# Side-chain swaps in a minibinder against an archaeal KEOPS subunit

A glutamate stands out at one end of a largely hydrophobic helical face on the target, a subunit of the archaeal KEOPS complex. Beside that helix runs a strand rich in arginine. The structures and outcomes described here are all computed, and none has been tested by experiment.

Target: MIRARIRVRVTNRAMAESIVQSIEPDNVGMEGLKIEPRISKENAYFTITHSGKIETFISTLDDVLRCIQAARSTLHRIVKEKPS

Starting binder, 94 residues: HSALSKKKLKKLEKKVKELAELLKILMLVKKDMPGVELEISMKPNMVEEAKSAMRKTFDKAEKAAEKRGDKEKLAELKALRKEFEAVIAKIEAL

A model of the two together, with the target as the first chain:
């Protein structure tokens, strides 16, 4: 069994919730694969556990990270367009 | 048997490729994803056992290729082994 823990630091809880929701379809994993999101303070956490082939774990990890980056790019664009 | 030897080399290539993909992901997070931390949990003895198993597999395959005089296969194995060790070294430096 191999486990990955991802911590995404955000500026507020609403952003953490947005990132978690962007990955929600991937939370219902395949057999032997589990993606467990958690929000604590200003962090979104993702724990990925897999008991099968490592290629499935690597593919899932890559997909989750791509989703996180896409969600952050959208949020970053919104923040950048607002006056401070 | 040449078909069996080719299949064993292909399995080694796949394992090295999977490690290289993992390295690429680790580097991407460190370089391009500020505010994101990635931790992969493996026990230290499991990591050393996996490395030892891979090295033993390379040793066995290289010795077999040497014994039958297959210089082309031996060169391929040595190149793949060099890539494996480079990927491992980079992962451990992270």
């Amino acid at each position: 069994m191999i486990r990955a823990r991802i911590r995404v630091r955000v500026t507020n809880r609403a952003m953490a919730e947005s990132i978690v929701q962007s990955i929600e379809p991937d939370n219902v994993g395949m057999e032997g694969l589990k993606i467990e999101p958690r929000i604590s303070k200003e962090n979104a956490y993702f724990t990925i556990t897999h008991s099968g082939k490592i290629e499935t774990f690597i593919s899932t990890l890559d997909d989750v990270l791509r989703c996180i980056q896409a969600a952050r790019s959208t949020l970053h664009r919104i923040v950048k367009e607002k006056p401070s | 048997h040449s078909a069996l030897s080719k299949k064993k080399l292909k399995k080694l290539e796949k394992k090295v490729k999977e490690l290289a993909e993992l390295l690429k992901i680790l580097m991407l997070v460190k370089k391009d994803m500020p505010g994101v931390e990635l931790e992969i949990s493996m026990k230290p003895n499991m990591v050393e056992e996996a490395k030892s198993a891979m090295r033993k597999t390379f040793d066995k395959a290289e010795k077999a290729a040497e014994k039958r005089g297959d210089k082309e296969k031996l060169a391929e194995l040595k190149a793949l082994r060099k890539e494996f060790e480079a990927v491992i070294a980079k992962i451990e430096a992270l």

The glutamate is target E55. The binder's first helix lies along the target helix, from I54 and E55 past L61 and L65 to Q69, while its first strand pairs with the target strand through backbone hydrogen bonds to R3, R5 and R7. Each mutant is made from the working design, the best one so far, which is initially the starting binder.

1. What does K14->R + E18->Y do in the binder's first helix? Predicted affinity stays about level, and the working design is unchanged. Binder K14 forms a salt bridge with target E55, whereas arginine only grazes it. Tyrosine removes the like-charge pairing of binder E18 with E55 and rests against target E55 and I58. A lost attraction and a relieved repulsion may cancel.

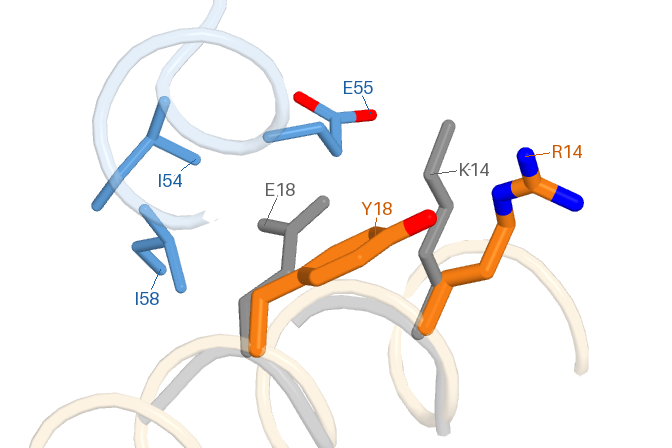
K14->R + E18->Y near target I54, E55 and I58, with old side chains in gray, new ones in orange and target residues in blue. Dashes in these pictures mark polar contacts in a single prediction; the text counts only contacts that most of the models share.

2. How does M33->R fare in the loop after that helix? The mutant is a poorer predicted binder and is dropped. Binder M33 lies against target L65 and Q69, and arginine keeps only L65. Contacts also shift farther away: binder K14 loses its salt bridge, and binder E21 comes close to the like-charged target E55. An uncharged side chain probably suits the surface around L65 better.

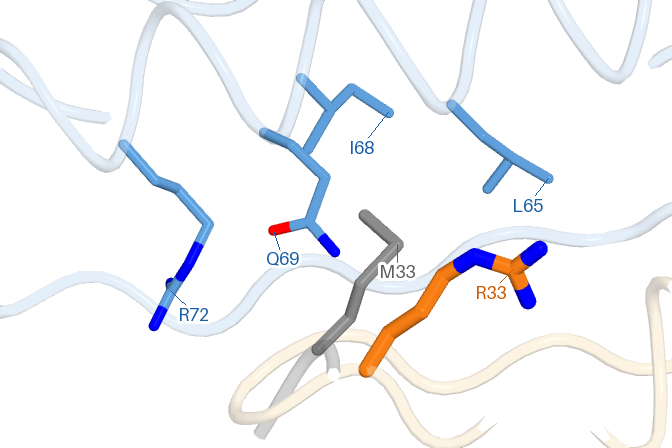
M33->R with target L65, I68, Q69 and R72.

3. What follows from E39->R, a charge reversal in the binder's first strand? The predicted effect is neutral, and the swap is not kept. Either residue makes a backbone hydrogen bond with target R5, which may explain the tolerance, since that bond needs no particular side chain. Binder D32 loses its hydrogen bond to target Q69 at no evident cost.

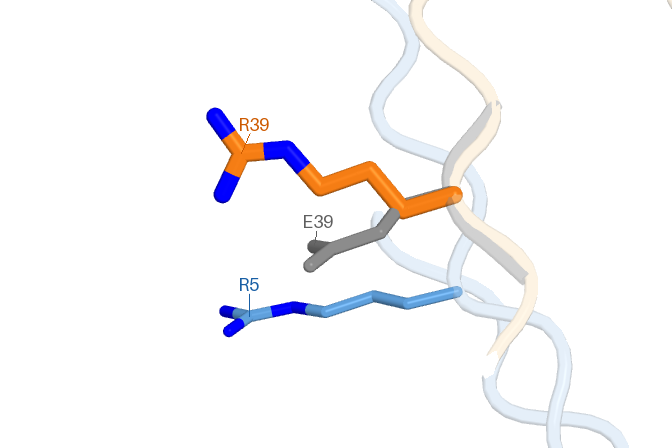
E39->R beside target R5.

4. What happens next door with L38->H? Predicted affinity falls sharply, so leucine stays. Binder L38 sits against target L61, linking the paired strand to the hydrophobic face of the target helix. With histidine, the binder cannot be placed reliably, so there are no new contacts to read. A polar ring is probably ill suited to this greasy spot.

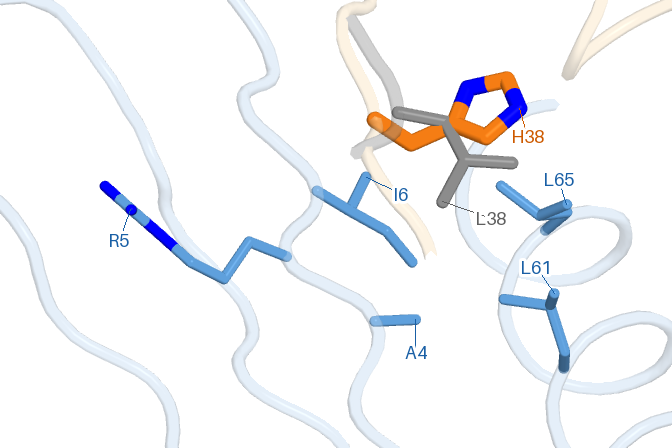
L38->H among target A4, R5, I6, L61 and L65.

5. How does L38->Q do at the same position? It also gives a large predicted loss and is discarded. Glutamine is flexible and near leucine in size, yet no dependable complex emerges. Both replacements bring polar atoms that are costly to bury, which suggests that the contact with target L61 calls for a hydrophobic side chain.

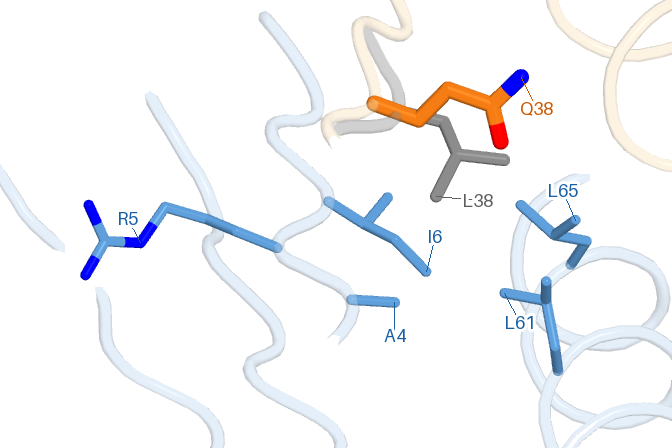
L38->Q among target A4, R5, I6, L61 and L65.

6. What if a first-helix swap is added, giving L22->Y + L38->Q? The predicted effect is strongly negative, and neither swap is kept. Binder L22 only brushes target I58 and L61, and the mutant's placement is too uncertain to show what tyrosine does there. Because L38->Q already causes a large predicted loss alone, little can be learned about Y22.

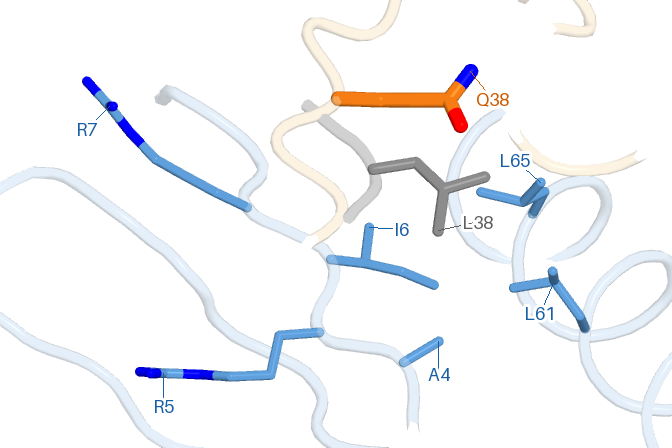
The L38->Q swap of this pair, with target A4, R5, I6, R7, L61 and L65.

7. What comes of E18->Q + I25->V + D32->H + E37->K, spread over the first helix and strand? This is a much poorer predicted binder and is set aside. In the working design, binder E18 touches target I54 and E55, I25 meets L61 and D62, D32 hydrogen-bonds to Q69, and E37 forms a salt bridge with R7. The mutant has no trustworthy docked position. Lysine facing arginine and a shorter side chain at 25 are plausible causes, but neither is isolated.

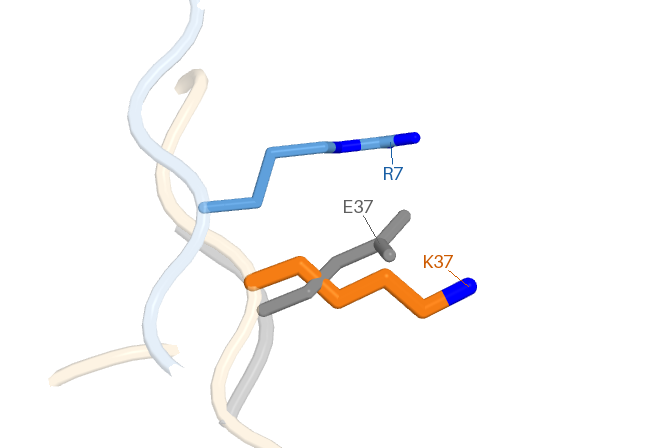
The E37->K swap beside target R7.

8. What does M46->E do in the binder's second helix? Predicted affinity rises, and the mutant becomes the working design. Binder M46 has no steady partner, whereas glutamate hydrogen-bonds to the backbone of target M1. A carboxylate is a good hydrogen-bond acceptor, and it probably fastens this end of the interface to the start of the target chain.

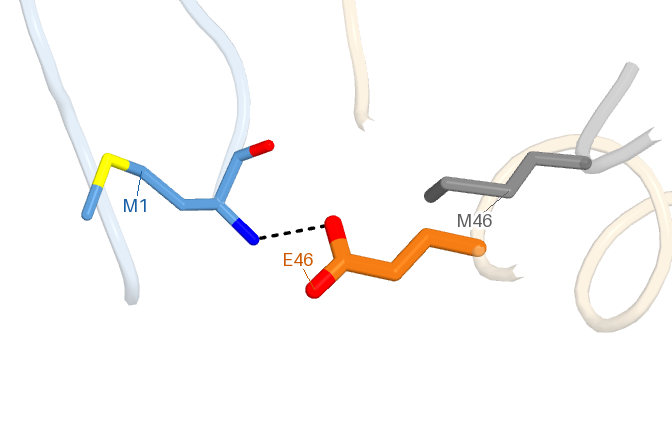
M46->E beside target M1.

9. How does M33->L + E37->M + I40->E + E46->Q, running from the loop to the second helix, compare? The predicted loss is large, and all four swaps are dropped. The original binder residues each have partners: M33 has target L65 and Q69, E37 has R7, I40 has I2 and F57, and E46 has M1. No reliable arrangement is found for the mutant. Putting a charge against I2 and F57 looks costly, as does removing the salt bridge to R7, but the blame cannot be divided.

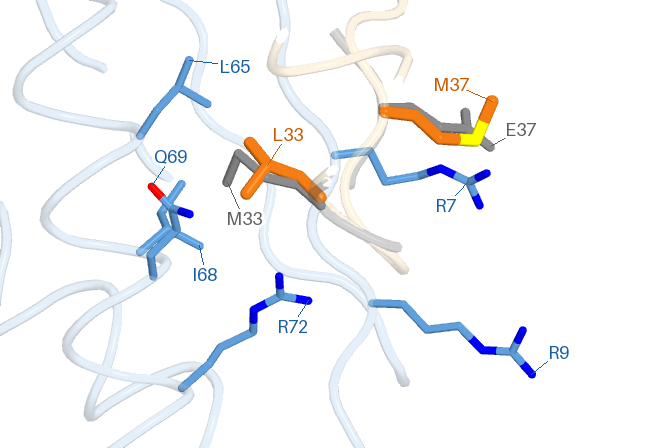
M33->L and E37->M with target R7, R9, L65, I68, Q69 and R72.

10. What is the result of K8->L + L22->I + E37->D + I40->V, in the first helix and strand? The mutant is a better predicted binder, and all four swaps enter the working design. Binder I22 settles against target I54 and I58, where leucine only skimmed F57, I58 and L61. Binder D37 keeps the backbone bond and salt bridge to target R7, V40 still meets target I2 and F57, and position 8 has no steady contact either way. A closer fit at 22 is a likely contributor, though the gain belongs to the group.

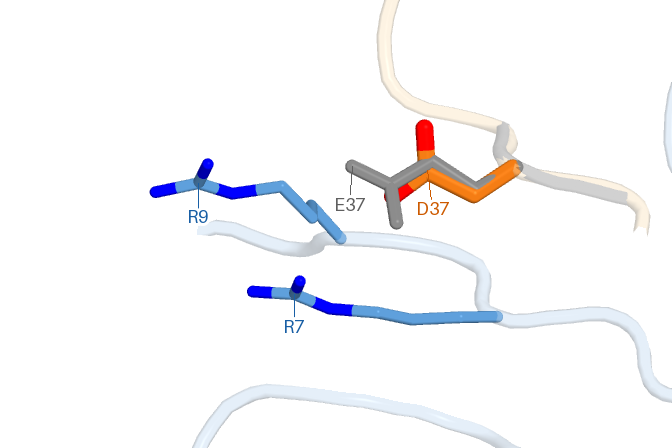
The E37->D swap with target R7 and R9.

11. Where does K14->V + I22->A + D37->L + E46->R lead, with swaps in two helices and the strand? Predicted affinity falls steeply, and the working design stands. The swaps remove the charges that pair with target E55 and R7, shrink the side chain against I54 and I58, and replace the acceptor for the M1 backbone. The modelled complex is too uncertain to interpret, and any of these changes could contribute.

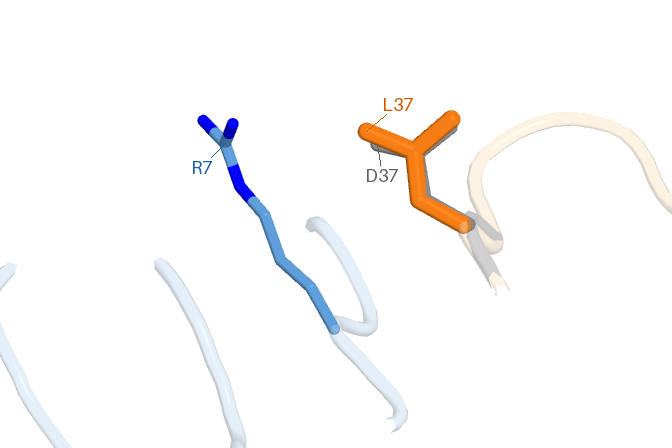
The D37->L swap beside target R7.

12. What happens when D37->E + E46->M restores two starting residues? The predicted effect is strongly negative, so D37 and E46 remain. Binder E37 retains the backbone bond and salt bridge to target R7 and also leans against it. Binder M46 touches target M1 but lacks the hydrogen bond. That missing bond is the more apparent cause, although the two swaps come together.

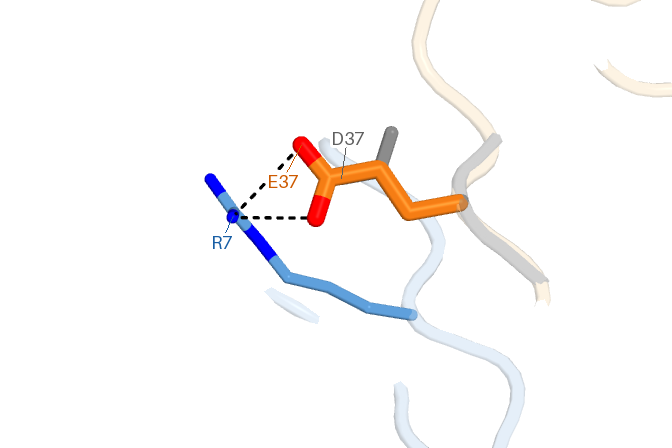
The D37->E swap beside target R7.

13. What does E46->V do on its own in the second helix? It makes a far poorer predicted binder and is rejected. Valine cannot accept a side-chain hydrogen bond from target M1 and finds no steady contact. Binder K43 now touches M1 and forms a backbone bond with it, but this evidently does not compensate. Together with the methionine comparison, this supports a specific role for glutamate at 46.

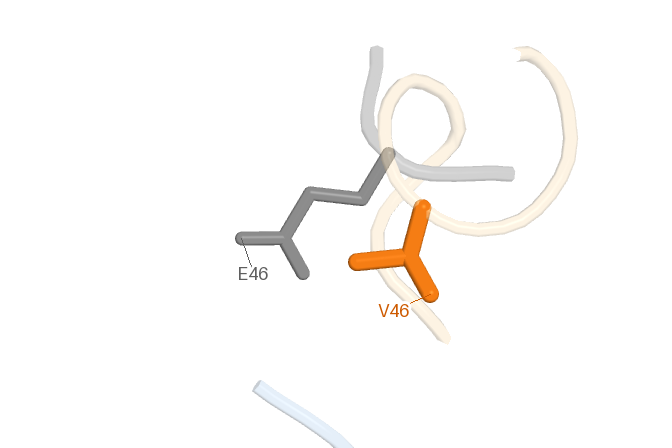
E46->V, with the old binder laid onto the new pose and no target residue near enough to draw.

14. How does the first helix take I25->V + D32->G? A large predicted loss follows, and the pair is dropped. Binder I25 rests on target L61, while D32 by now only grazes Q69. The mutant cannot be docked with confidence. Valine may cover L61 less well, and glycine may loosen the end of the helix. Both mutants containing I25->V fare badly, but neither tests it alone.

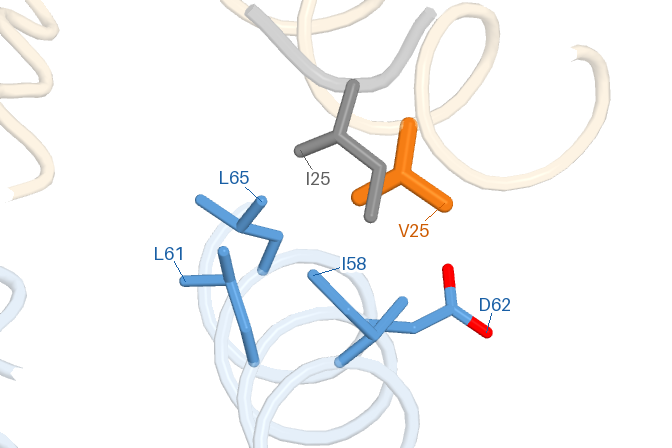
The I25->V swap with target I58, L61, D62 and L65.

15. What is the effect of K43->D, in the loop after the binder's first strand? Predicted affinity is essentially unchanged, and lysine stays. Binder K43 has no steady target contact, and aspartate makes only a glancing one with target M1. The side chain probably lies too far outside the interface for its charge to matter much.

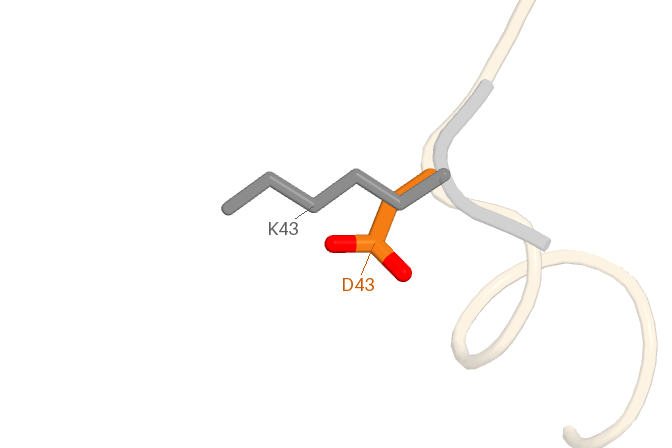
K43->D, with no target residue near enough to draw.

16. How does S52->A fare in the second helix? There is no clear predicted gain or loss, and the swap is not adopted. Neither residue has a steady contact with the target. Alanine generally favors helices more than serine does, but no benefit shows here.

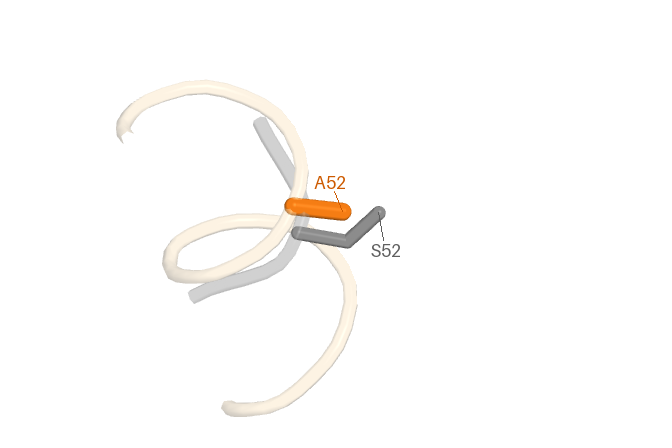
S52->A, with no target residue within drawing range.

17. What comes of E18->Y + S41->I, in the first helix and strand? Predicted affinity falls, and both swaps are left behind. Binder Y18 keeps the glutamate's contacts with target I54 and I58 and lies against E55 without a like charge. Binder I41 preserves the backbone bond to target R3 and adds side-chain contact with it. These contacts look favorable and do not explain the loss.

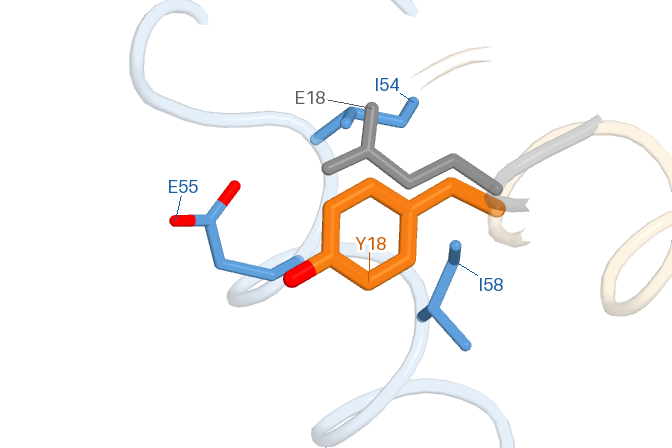
The E18->Y swap with target I54, E55 and I58.

18. What does A3->S + E18->N do, in the opening loop and first helix? The predicted effect is positive, and the mutant becomes the working design. Binder position 3 has no steady target contact before or after. Binder N18 stays against target I54 and I58 and replaces the like-charge pairing with a hydrogen bond to E55. The tyrosine mutants also remove that charge without a gain, so the new bond is a plausible explanation, though N18 is not tested alone.

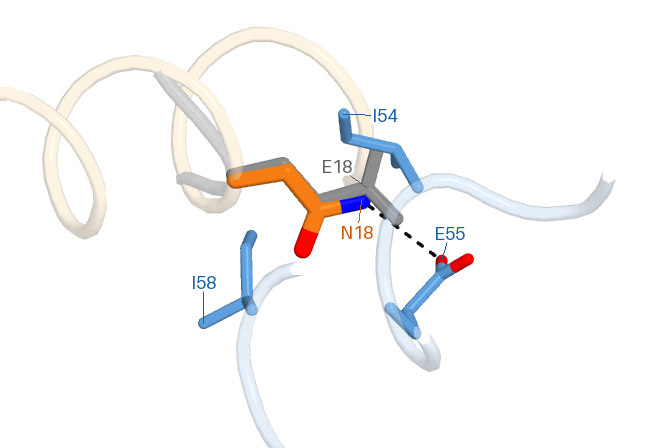
The E18->N swap with target I54, E55 and I58.

This last working design is the best overall. It carries A3->S + K8->L + E18->N + L22->I + E37->D + I40->V + M46->E, has a confidently modelled interface, and is a far better predicted binder than the start.

Final binder: HSSLSKKLLKKLEKKVKNLAEILKILMLVKKDMPGVDLEVSMKPNEVEEAKSAMRKTFDKAEKAAEKRGDKEKLAELKALRKEFEAVIAKIEAL

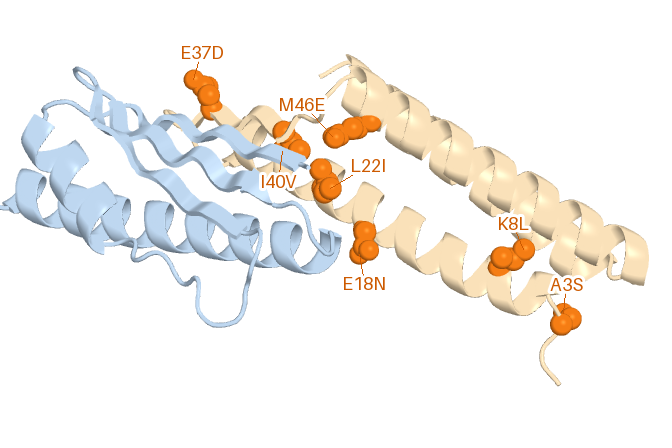
The whole final complex, with the target in pale blue, the binder in pale orange and side chains that differ from the start as orange spheres.

The predictions favor a binder that pairs a strand with the target's R3 to R9 stretch and covers the adjoining hydrophobic surface. Nonpolar side chains provide that cover: binder I22 against target I54 and I58, I25 and L38 against L61, V29 and M33 against L65, and V40 against I2 and F57. Single swaps support L38 most strongly, followed by M33.

Around this core, the predictions favor matched polar partners. The clearest is a glutamate at binder position 46, bonded to the backbone of target M1. With less direct evidence, they favor an acid at 37 facing target R7 and R9, and lysine at 14 and asparagine at 18 facing target E55. Binder positions 39, 43 and 52 tolerate the swaps tried. The changes to avoid are polar residues at 38, arginine at 33, hydrophobic residues at 46, and combinations that trim the nonpolar core while removing its surrounding salt bridges.